# Design review of a minibinder against GreA

The target was transcription elongation factor GreA from Bacillaceae.

Target sequence: MLEVIKLNNQQKYYLTDEQKNQRQARLEEIINIELPKNAEEIERAKAQGDLSENAEYDAAKEHQAKLYKEKTELENLLNNAIIIKENESNDKVEIGHSVTIEWSDGKTEVIKLLGYGNGKTEISIDSPLGSSLIGKRINDSVIIEAPIGRLQLKVLEIN

Starting binder sequence: LRELARRAKRLAEEMIKEVDDPDLKRVLRKAVRLINRVIAGKLSGREVANSPTAHALMYFYIYSDDKDLRDLLKALSQLIEQMAEAD

Co-folded model of the target and the binder:
């Protein structure tokens, strides 16, 4: 469910709350634990003398470069992140929900809202039906314009 | 009326050739049968427009994320409505 969409030459990242927390925790680990530990490794290697032939120093400097690269990538990701919810809230219809709807003739259906659809039980948010349901609440009445009429439904459940 | 019905028939027949969904094909075939009865003077254009068959076309439209299919369903539905107005 994670997507990368590039807008106006700026990359946007769509993350769940859990994904954001994991990446924030990794960034904090790099800053507060790994970089300080790496700095001690570098200082210890320097104390052994001759830097030009010091494999321990070379390895520590390579590790430092990898840590700073990862740090920069995480900072960019988190600074450009847009947080999405993934089935955590049922107060409004969102992508990923299963929605129970009632048509005006009393028939009910359960449909899953996704970024794609099979046109039957899995409905794309880009379809007229799917787009009309996004943001609606339980007991909302929704009117959908069709080519030769209007179709009306009521939102009964959001799961 | 008959000219609108012939246009609607031609569009529905072309859609039957292009569509893969067997449920939609069945609805389109029913639409052709109803339109033929209009051409024969045995059914009104309004009866086609108010039919369960015409209603089913609206559901295929609102469920679809395929713009080309929606455009064809829209065109067919509009012809059927024009038949009802010409009745």
């Amino acid at each position: 469910m994670l997507e990368v969409i590039k807008l106006n030459n700026q990359q946007k990242y769509y993350l769940t709350d859990e994904q954001k927390n994991q990446r924030q925790a990794r960034l904090e680990e790099i800053i507060n634990i790994e970089l300080p530990k790496n700095a001690e490794e570098i200082e210890r290697a320097k104390a052994q003398g001759d830097l030009s032939e010091n494999a321990e120093y070379d390895a520590a400097k390579e590790h430092q470069a990898k840590l700073y690269k990862e740090k920069t990538e995480l900072e960019n990701l988190l600074n450009n992140a847009i947080i999405i919810k993934e089935n955590e809230s049922n107060d409004k219809v969102e992508i990923g929900h299963s929605v129970t709807i009632e048509w005006s003739d009393g028939k009910t259906e359960v449909i899953k809202l996704l970024g794609y659809g099979n046109g039957k039980t899995e409905i794309s948010i880009d379809s007229p039906l799917g787009s009309s349901l996004i943001g609606k609440r339980i007991n909302d009445s929704v009117i959908i314009e069709a080519p030769i009429g209007r179709l009306q439904l009521k939102v009964l459940e959001i799961n | 009326l008959r000219e609108l019905a012939r246009r609607a028939k031609r569009l529905a027949e072309e859609m039957i050739k292009e569509v893969d969904d067997p449920d939609l094909k069945r609805v389109l075939r029913k639409a052709v049968r109803l339109i033929n009865r209009v051409i024969a003077g045995k059914l009104s254009g309004r009866e086609v427009a108010n039919s369960p068959t015409a209603h089913a076309l609206m559901y295929f439209y609102i469920y679809s994320d395929d713009k080309d299919l929606r455009d064809l369903l829209k065109a067919l539905s509009q012809l059927i409505e024009q038949m009802a107005e010409a009745d």

Every structure described here, and every gain, loss or neutral effect, was a computational estimate rather than a measurement.

Trial 1. The p.Lys74Met variant was predicted to bind about as well as the starting design. In the binder's helix 5, methionine lay against target Pro147 as lysine had, which suggested that this contact did not need a charge. Binder Glu81 lost contact with target Ile148. The swap was not kept.

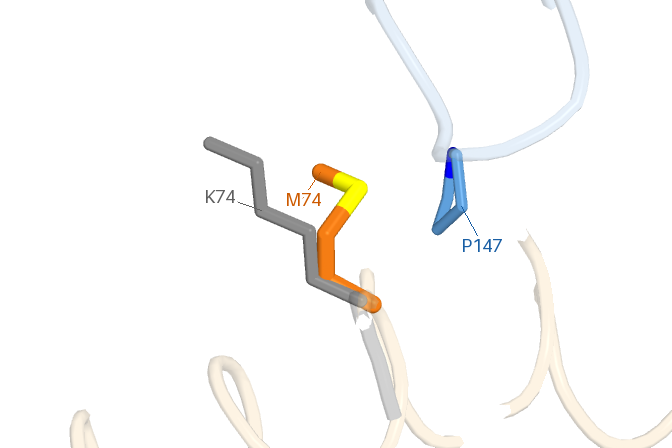
The p.Lys74Met swap beside target Pro147, with the old side chain in gray, the new one in orange and the target in blue. Each close-up shows one of several predicted models, with close polar atoms joined by dashes; the text counts only contacts that most of the models share.

Trial 2. With p.Ile62Met, modelled binding was weaker than that of the starting design. Ile62, in binder helix 4, nestled among target Trp103, Pro128, Leu129, Ile144 and Leu151. Methionine preserved the backbone hydrogen bond to Leu129 but gave up the packing against Trp103 and Leu129, and binder Tyr59 and Glu81 also lost contacts. Branched isoleucine probably fitted this hydrophobic patch better, and it stayed.

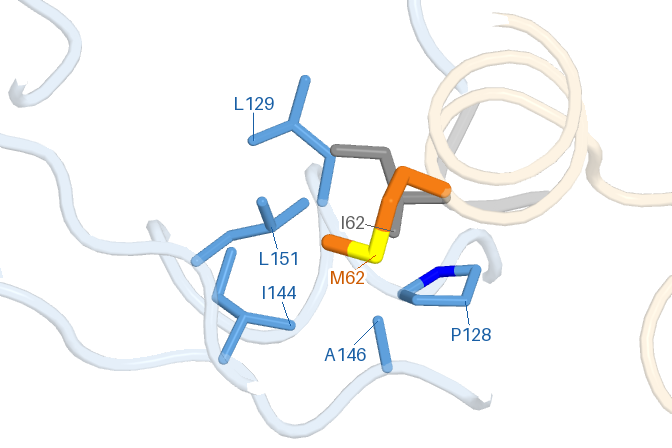
The p.Ile62Met swap among target Pro128, Leu129, Ile144 and Leu151, with the old binder laid onto the new pose.

Trial 3. Together, p.Asp23Glu, p.Ala54Val and p.Tyr61Arg were a large predicted setback. Binder Asp23, in helix 2, had formed a salt bridge with target Lys120. In helix 4, Ala54 had lacked a steady partner, while Tyr61 had rested on target Pro128 and Pro147. The variant could not be placed reliably and was dropped. Losing an aromatic ring against the prolines was a plausible cause, but was not isolated.

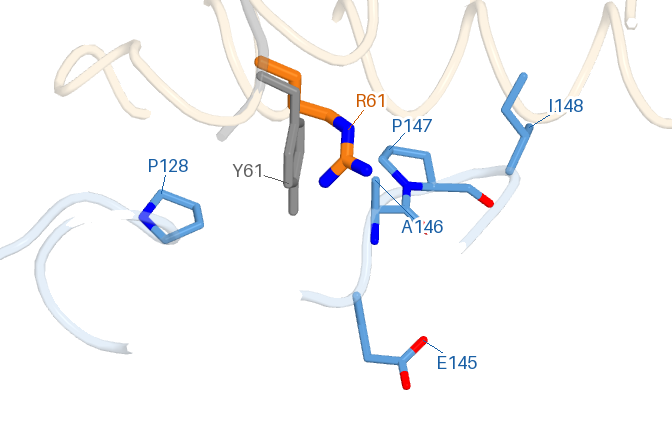
The p.Tyr61Arg swap near target Pro128 and Pro147, with the variant laid onto the earlier design's pose.

Trial 4. The variant carrying p.Met58Ile and p.Tyr61Ile was expected to be far less able to bind than the starting design. Met58, in binder helix 4, had touched target Ala146, Ile148 and Leu151. No trustworthy pose emerged, so there were no new contacts to explain the result, and neither swap was kept. Binder Tyr61 again came under suspicion, although either swap could have been responsible.

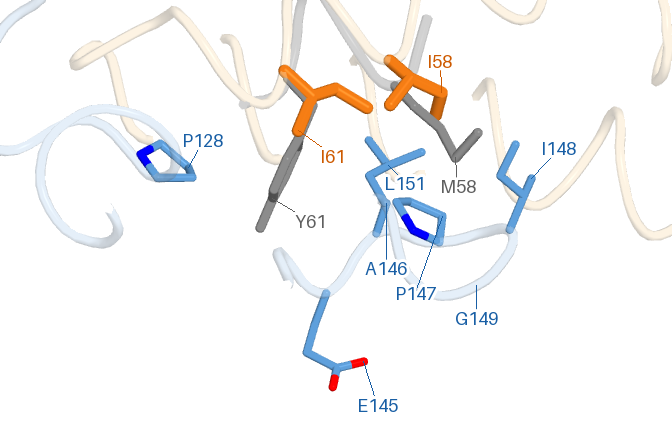
The p.Met58Ile and p.Tyr61Ile swaps with target Pro128, Ala146, Pro147, Ile148 and Leu151.

Trial 5. With p.Tyr59Ile, computed binding was about as strong as before. Tyr59, in binder helix 4, had leaned on target Trp103 and Leu151. Isoleucine made no lasting contact, and binder Tyr63 also parted from Trp103. That packing therefore seemed to contribute little. The starting design remained the best design so far.

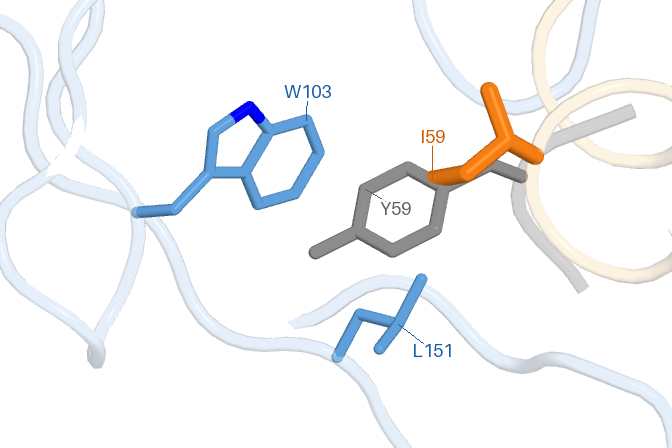
The p.Tyr59Ile swap beside target Trp103 and Leu151.

Trial 6. The p.Met58Asp swap was a predicted improvement. Aspartate still touched target Ala146 and Ile148, gave up Leu151, and added hydrogen bonds to the backbone of target Ile148 and Gly149. A short carboxylate is well suited to exposed backbone NH groups in a loop, which probably outweighed the lost packing, including that of binder Glu81 on Ile148. This became the best design so far.

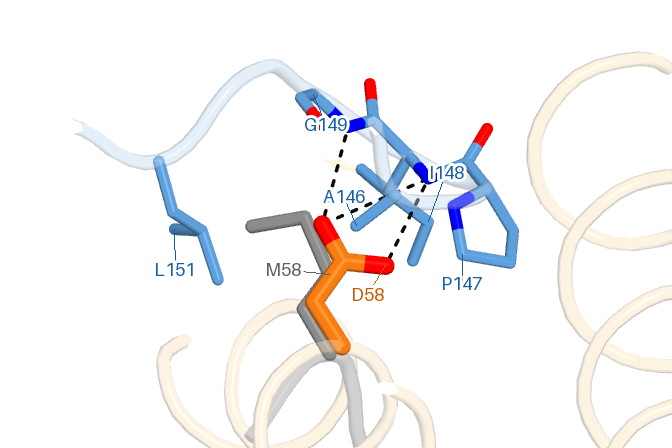
The p.Met58Asp swap with target Ala146, Ile148, Gly149 and Leu151.

Trial 7. The p.Asp65Gly variant was predicted to be about as able to bind as the best design so far. From a binder loop, Asp65 had hydrogen-bonded to target Ser124 and also touched Asp126 and Ser127. Glycine only grazed the serines. These polar contacts may have gained little over contact with water. The swap was not adopted in this trial.

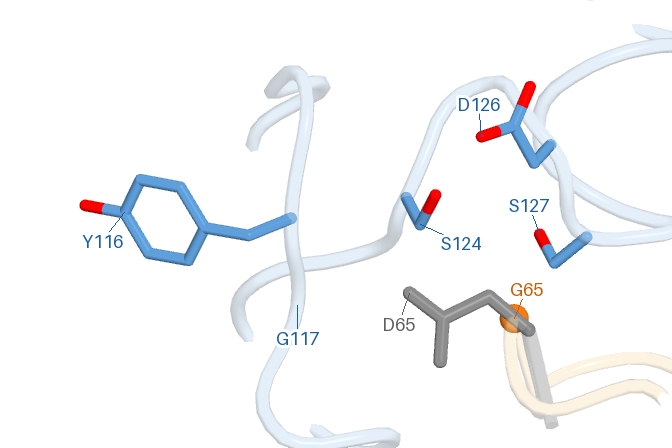
The p.Asp65Gly swap near target Ser124, Asp126 and Ser127.

Trial 8. With p.Asp58Thr and p.Ile62Leu, modelled binding was far weaker than that of the best design so far. Threonine touched only target Ile148 and made no hydrogen bonds to the loop. Leucine held the backbone bond to target Leu129 but packed against Trp103 alone. Binder Tyr59, Tyr63 and Ser77 shed contacts too. Both edited sites appeared to suffer, so the cost could not be apportioned, and the pair was discarded.

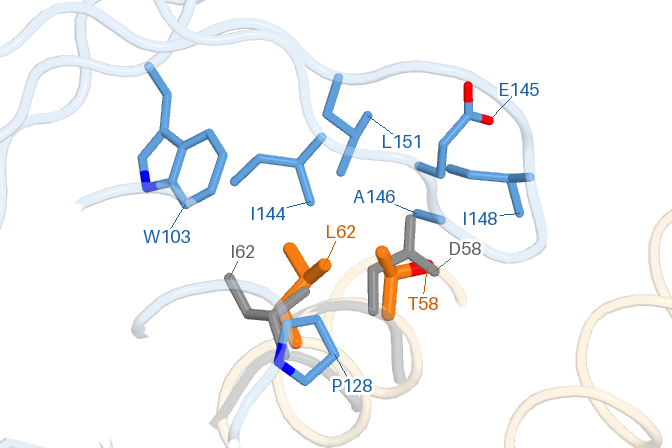
The p.Ile62Leu and p.Asp58Thr swaps with target Trp103, Ile144, Ile148 and Leu151, the old binder laid onto the new pose.

Trial 9. The combination of p.Asp58Gln, p.Ile62Leu and p.Tyr63Trp was a large computed setback. Glutamine retained the loop hydrogen bonds but left target Ala146, and leucine lost packing against target Pro128 and Leu129. Tryptophan, also in helix 4, reached target Ile111 and Thr121 but lacked tyrosine's contact with Trp103 and hydrogen bond to Glu109. Binder Ser77 came away from target Pro147 and Ile148. The loop bonds apparently could not offset these changes, and none of the swaps was kept.

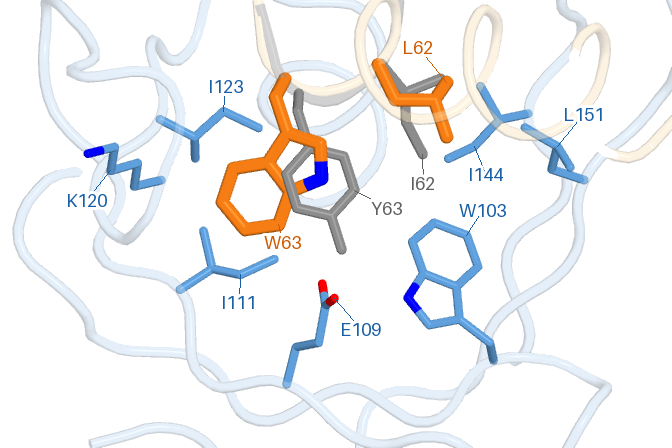
The p.Tyr63Trp and p.Ile62Leu swaps with target Trp103, Glu109, Ile111 and Ile144, the old binder laid onto the new pose.

Trial 10. The variant with p.Tyr63Lys, p.Asp65Gly and p.Glu81Val was expected to be far better able to bind. Lysine replaced tyrosine's hydrogen bond to target Glu109 with a salt bridge, while still lying along Gly119, Ile123 and Leu129. In helix 5, valine packed against target Ile148, which glutamate had only brushed. Glycine again skimmed target Ser124 and Ser127. Because that swap had been neutral alone, the charge pair, the hydrophobic contact or both probably supplied the gain. All three swaps were carried forward.

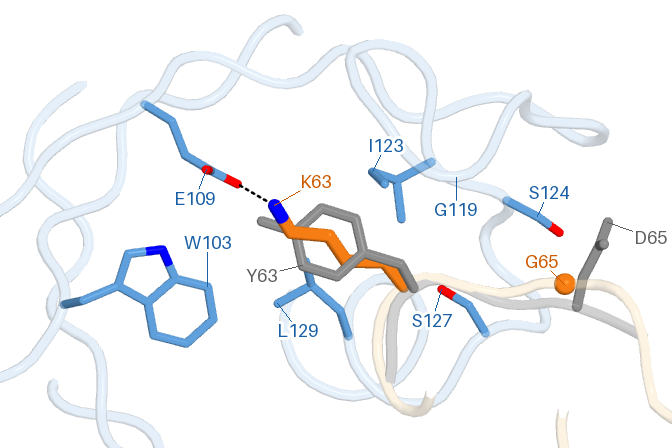
The p.Tyr63Lys and p.Asp65Gly swaps with target Glu109, Ile123, Ser124, Ser127 and Leu129.

Trial 11. With p.Asp58Ile and p.Lys63Arg, predicted binding fell far below that of the best design so far. Isoleucine covered the target loop around Ile148 without hydrogen-bonding to it. Arginine kept the bridge to target Glu109 and bonded to the Lys120 backbone, but left Leu129. Binder Leu73 and Leu76 gained contacts, while Asp23, Arg70 and Ser77 lost some, suggesting a shifted interface. Neither swap could be blamed alone, and both were dropped.

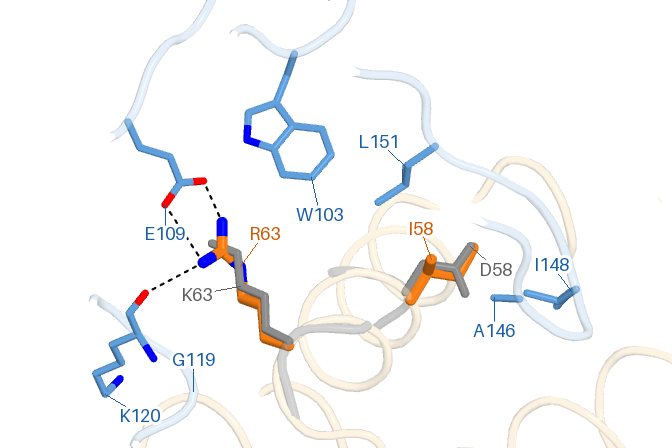
The p.Lys63Arg and p.Asp58Ile swaps with target Glu109, Lys120, Ala146 and Ile148.

Trial 12. Pairing p.Tyr59Met with p.Ser77Gly gave a modelled improvement. Methionine touched target Trp103 and Leu151 as tyrosine had. Glycine, in helix 5, scarcely reached serine's former partners, target Pro147 and Ile148. However, binder Ala54 and Leu57 now met target Ile148, and binder His55 met target Leu151. Smaller side chains may have let helix 4 settle closer, although their separate effects were unknown. This became the best design so far.

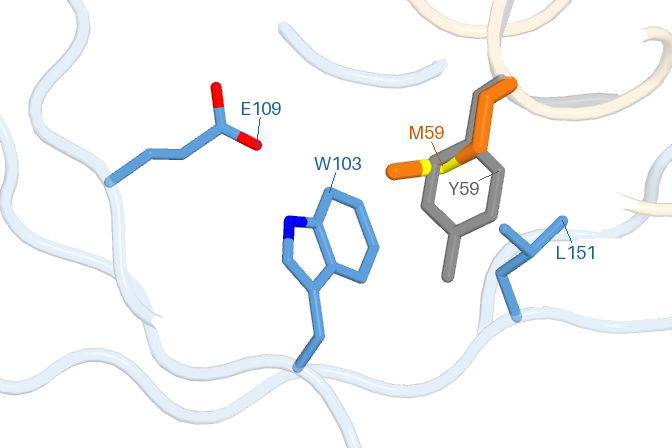
The p.Tyr59Met swap beside target Trp103, Glu109 and Leu151, with the old binder laid onto the new pose.

Trial 13. The p.Ala54Tyr, p.Asp58Ile and p.Arg70Thr variant was predicted to be far less able to bind. Tyrosine exchanged alanine's packing on target Ile148 for a hydrogen bond to the Pro147 backbone. Isoleucine forfeited the loop hydrogen bonds, and threonine, in helix 5, lost arginine's contact with target Pro128. Binder His55, Leu57 and Lys74 lost contacts as well. Any of the swaps could have contributed, and none was retained.

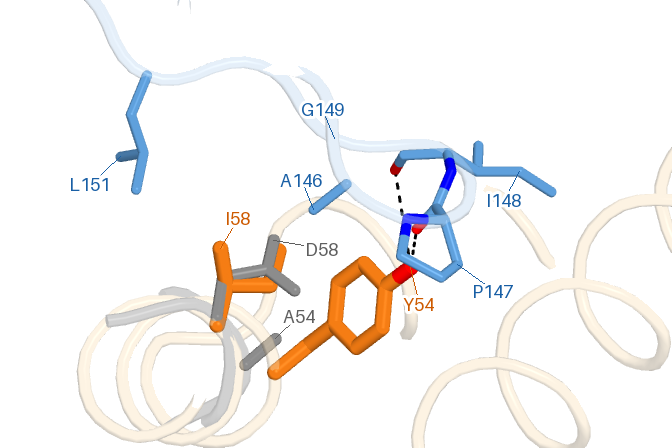
The p.Asp58Ile and p.Ala54Tyr swaps with target Ala146, Pro147, Ile148 and Gly149.

Trial 14. With p.Asp23Glu, computed binding roughly matched that of the best design so far. Either acid formed the salt bridge to target Lys120, so side-chain length seemed unimportant here. This pointed toward the other swaps in trial 3, although the background had since changed. Binder Asp23 stayed.

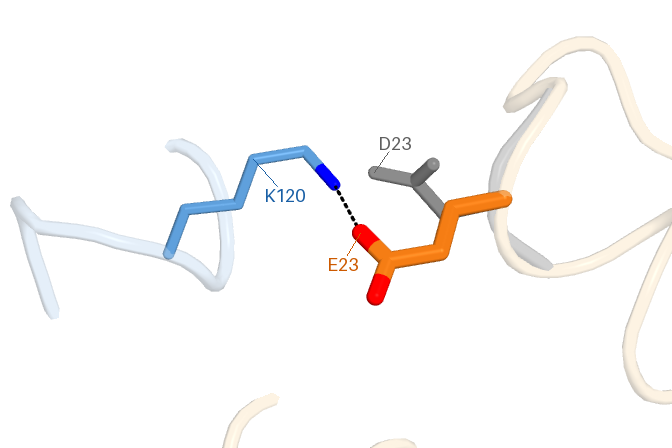
The p.Asp23Glu swap beside target Lys120.

Trial 15. The p.Asp58Val swap was a predicted setback. Valine touched target Ala146, Ile148 and Leu151, as aspartate did in this background, but could not hydrogen-bond to the backbone of Ile148 and Gly149. Binder Ala54, His55 and Leu57 disengaged, while Leu73 gained contacts. This single swap supported the inference that the loop needed a polar partner as well as packing. Aspartate was kept.

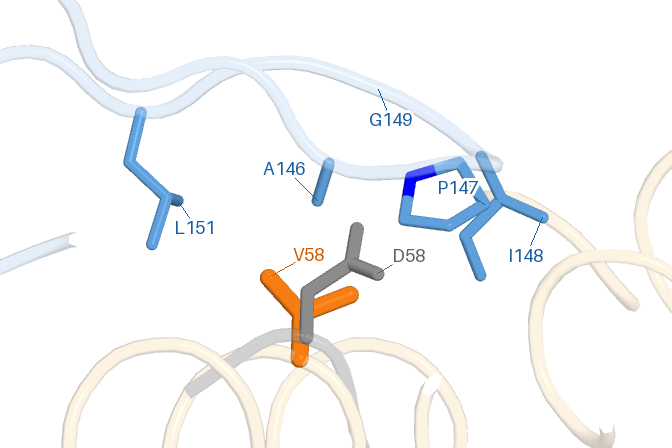
The p.Asp58Val swap with target Ala146, Ile148, Gly149 and Leu151.

Trial 16. The variant with p.His55Phe, p.Lys63Tyr and p.Lys74Trp was expected to be less able to bind. Phenylalanine, in helix 4, maintained the contact with target Leu151, and tryptophan touched target Ala146 in addition to Pro147. Tyrosine regained target Trp103 and Lys120 but reduced the Glu109 salt bridge to a hydrogen bond. Binder Asp58 also left target Leu151. Losing the charge pair was an explanation consistent with trial 10, though neither trial isolated it. The swaps were dropped.

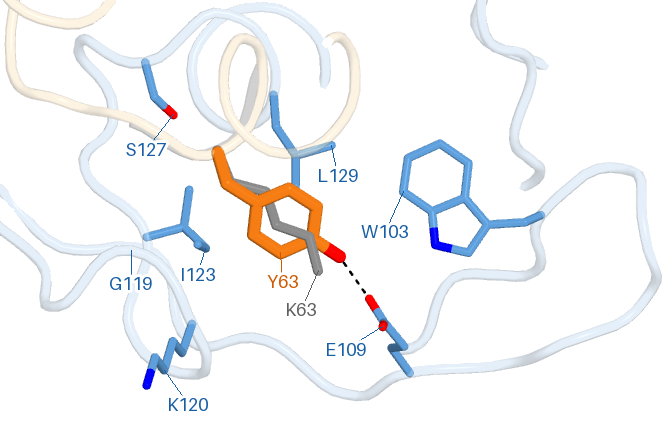
The p.Lys63Tyr swap with target Trp103, Glu109, Lys120, Ile123 and Leu129.

The best design overall came from trial 12 and carried p.Met58Asp, p.Tyr59Met, p.Tyr63Lys, p.Asp65Gly, p.Ser77Gly and p.Glu81Val. It was predicted to bind far better than the start, with a confidently modelled interface.

Final binder sequence: LRELARRAKRLAEEMIKEVDDPDLKRVLRKAVRLINRVIAGKLSGREVANSPTAHALDMFYIKSGDKDLRDLLKALGQLIVQMAEAD

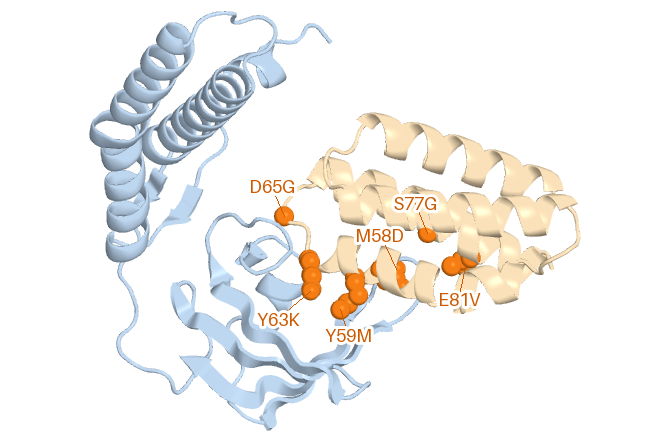
The whole final complex, with the target in pale blue, the binder in pale orange and the side chains that differ from the start as orange spheres.

The predictions favored an interface carried by binder helix 4. Single swaps supported Asp58, hydrogen-bonded to the target backbone at Ile148 and Gly149, and Ile62, seated in the hydrophobic patch around target Trp103 and Leu129. Combined swaps gave less direct support for binder Tyr61 against the target prolines, Lys63 opposite target Glu109, Val81 against target Ile148, and the smaller Met59 and Gly77 together. Binder positions 23, 59, 65 and 74 tolerated the single swaps tried. The predictions argued against a hydrophobic residue at 58 or methionine at 62 and, less certainly, against leucine at 62 or replacing Tyr61 or Lys63.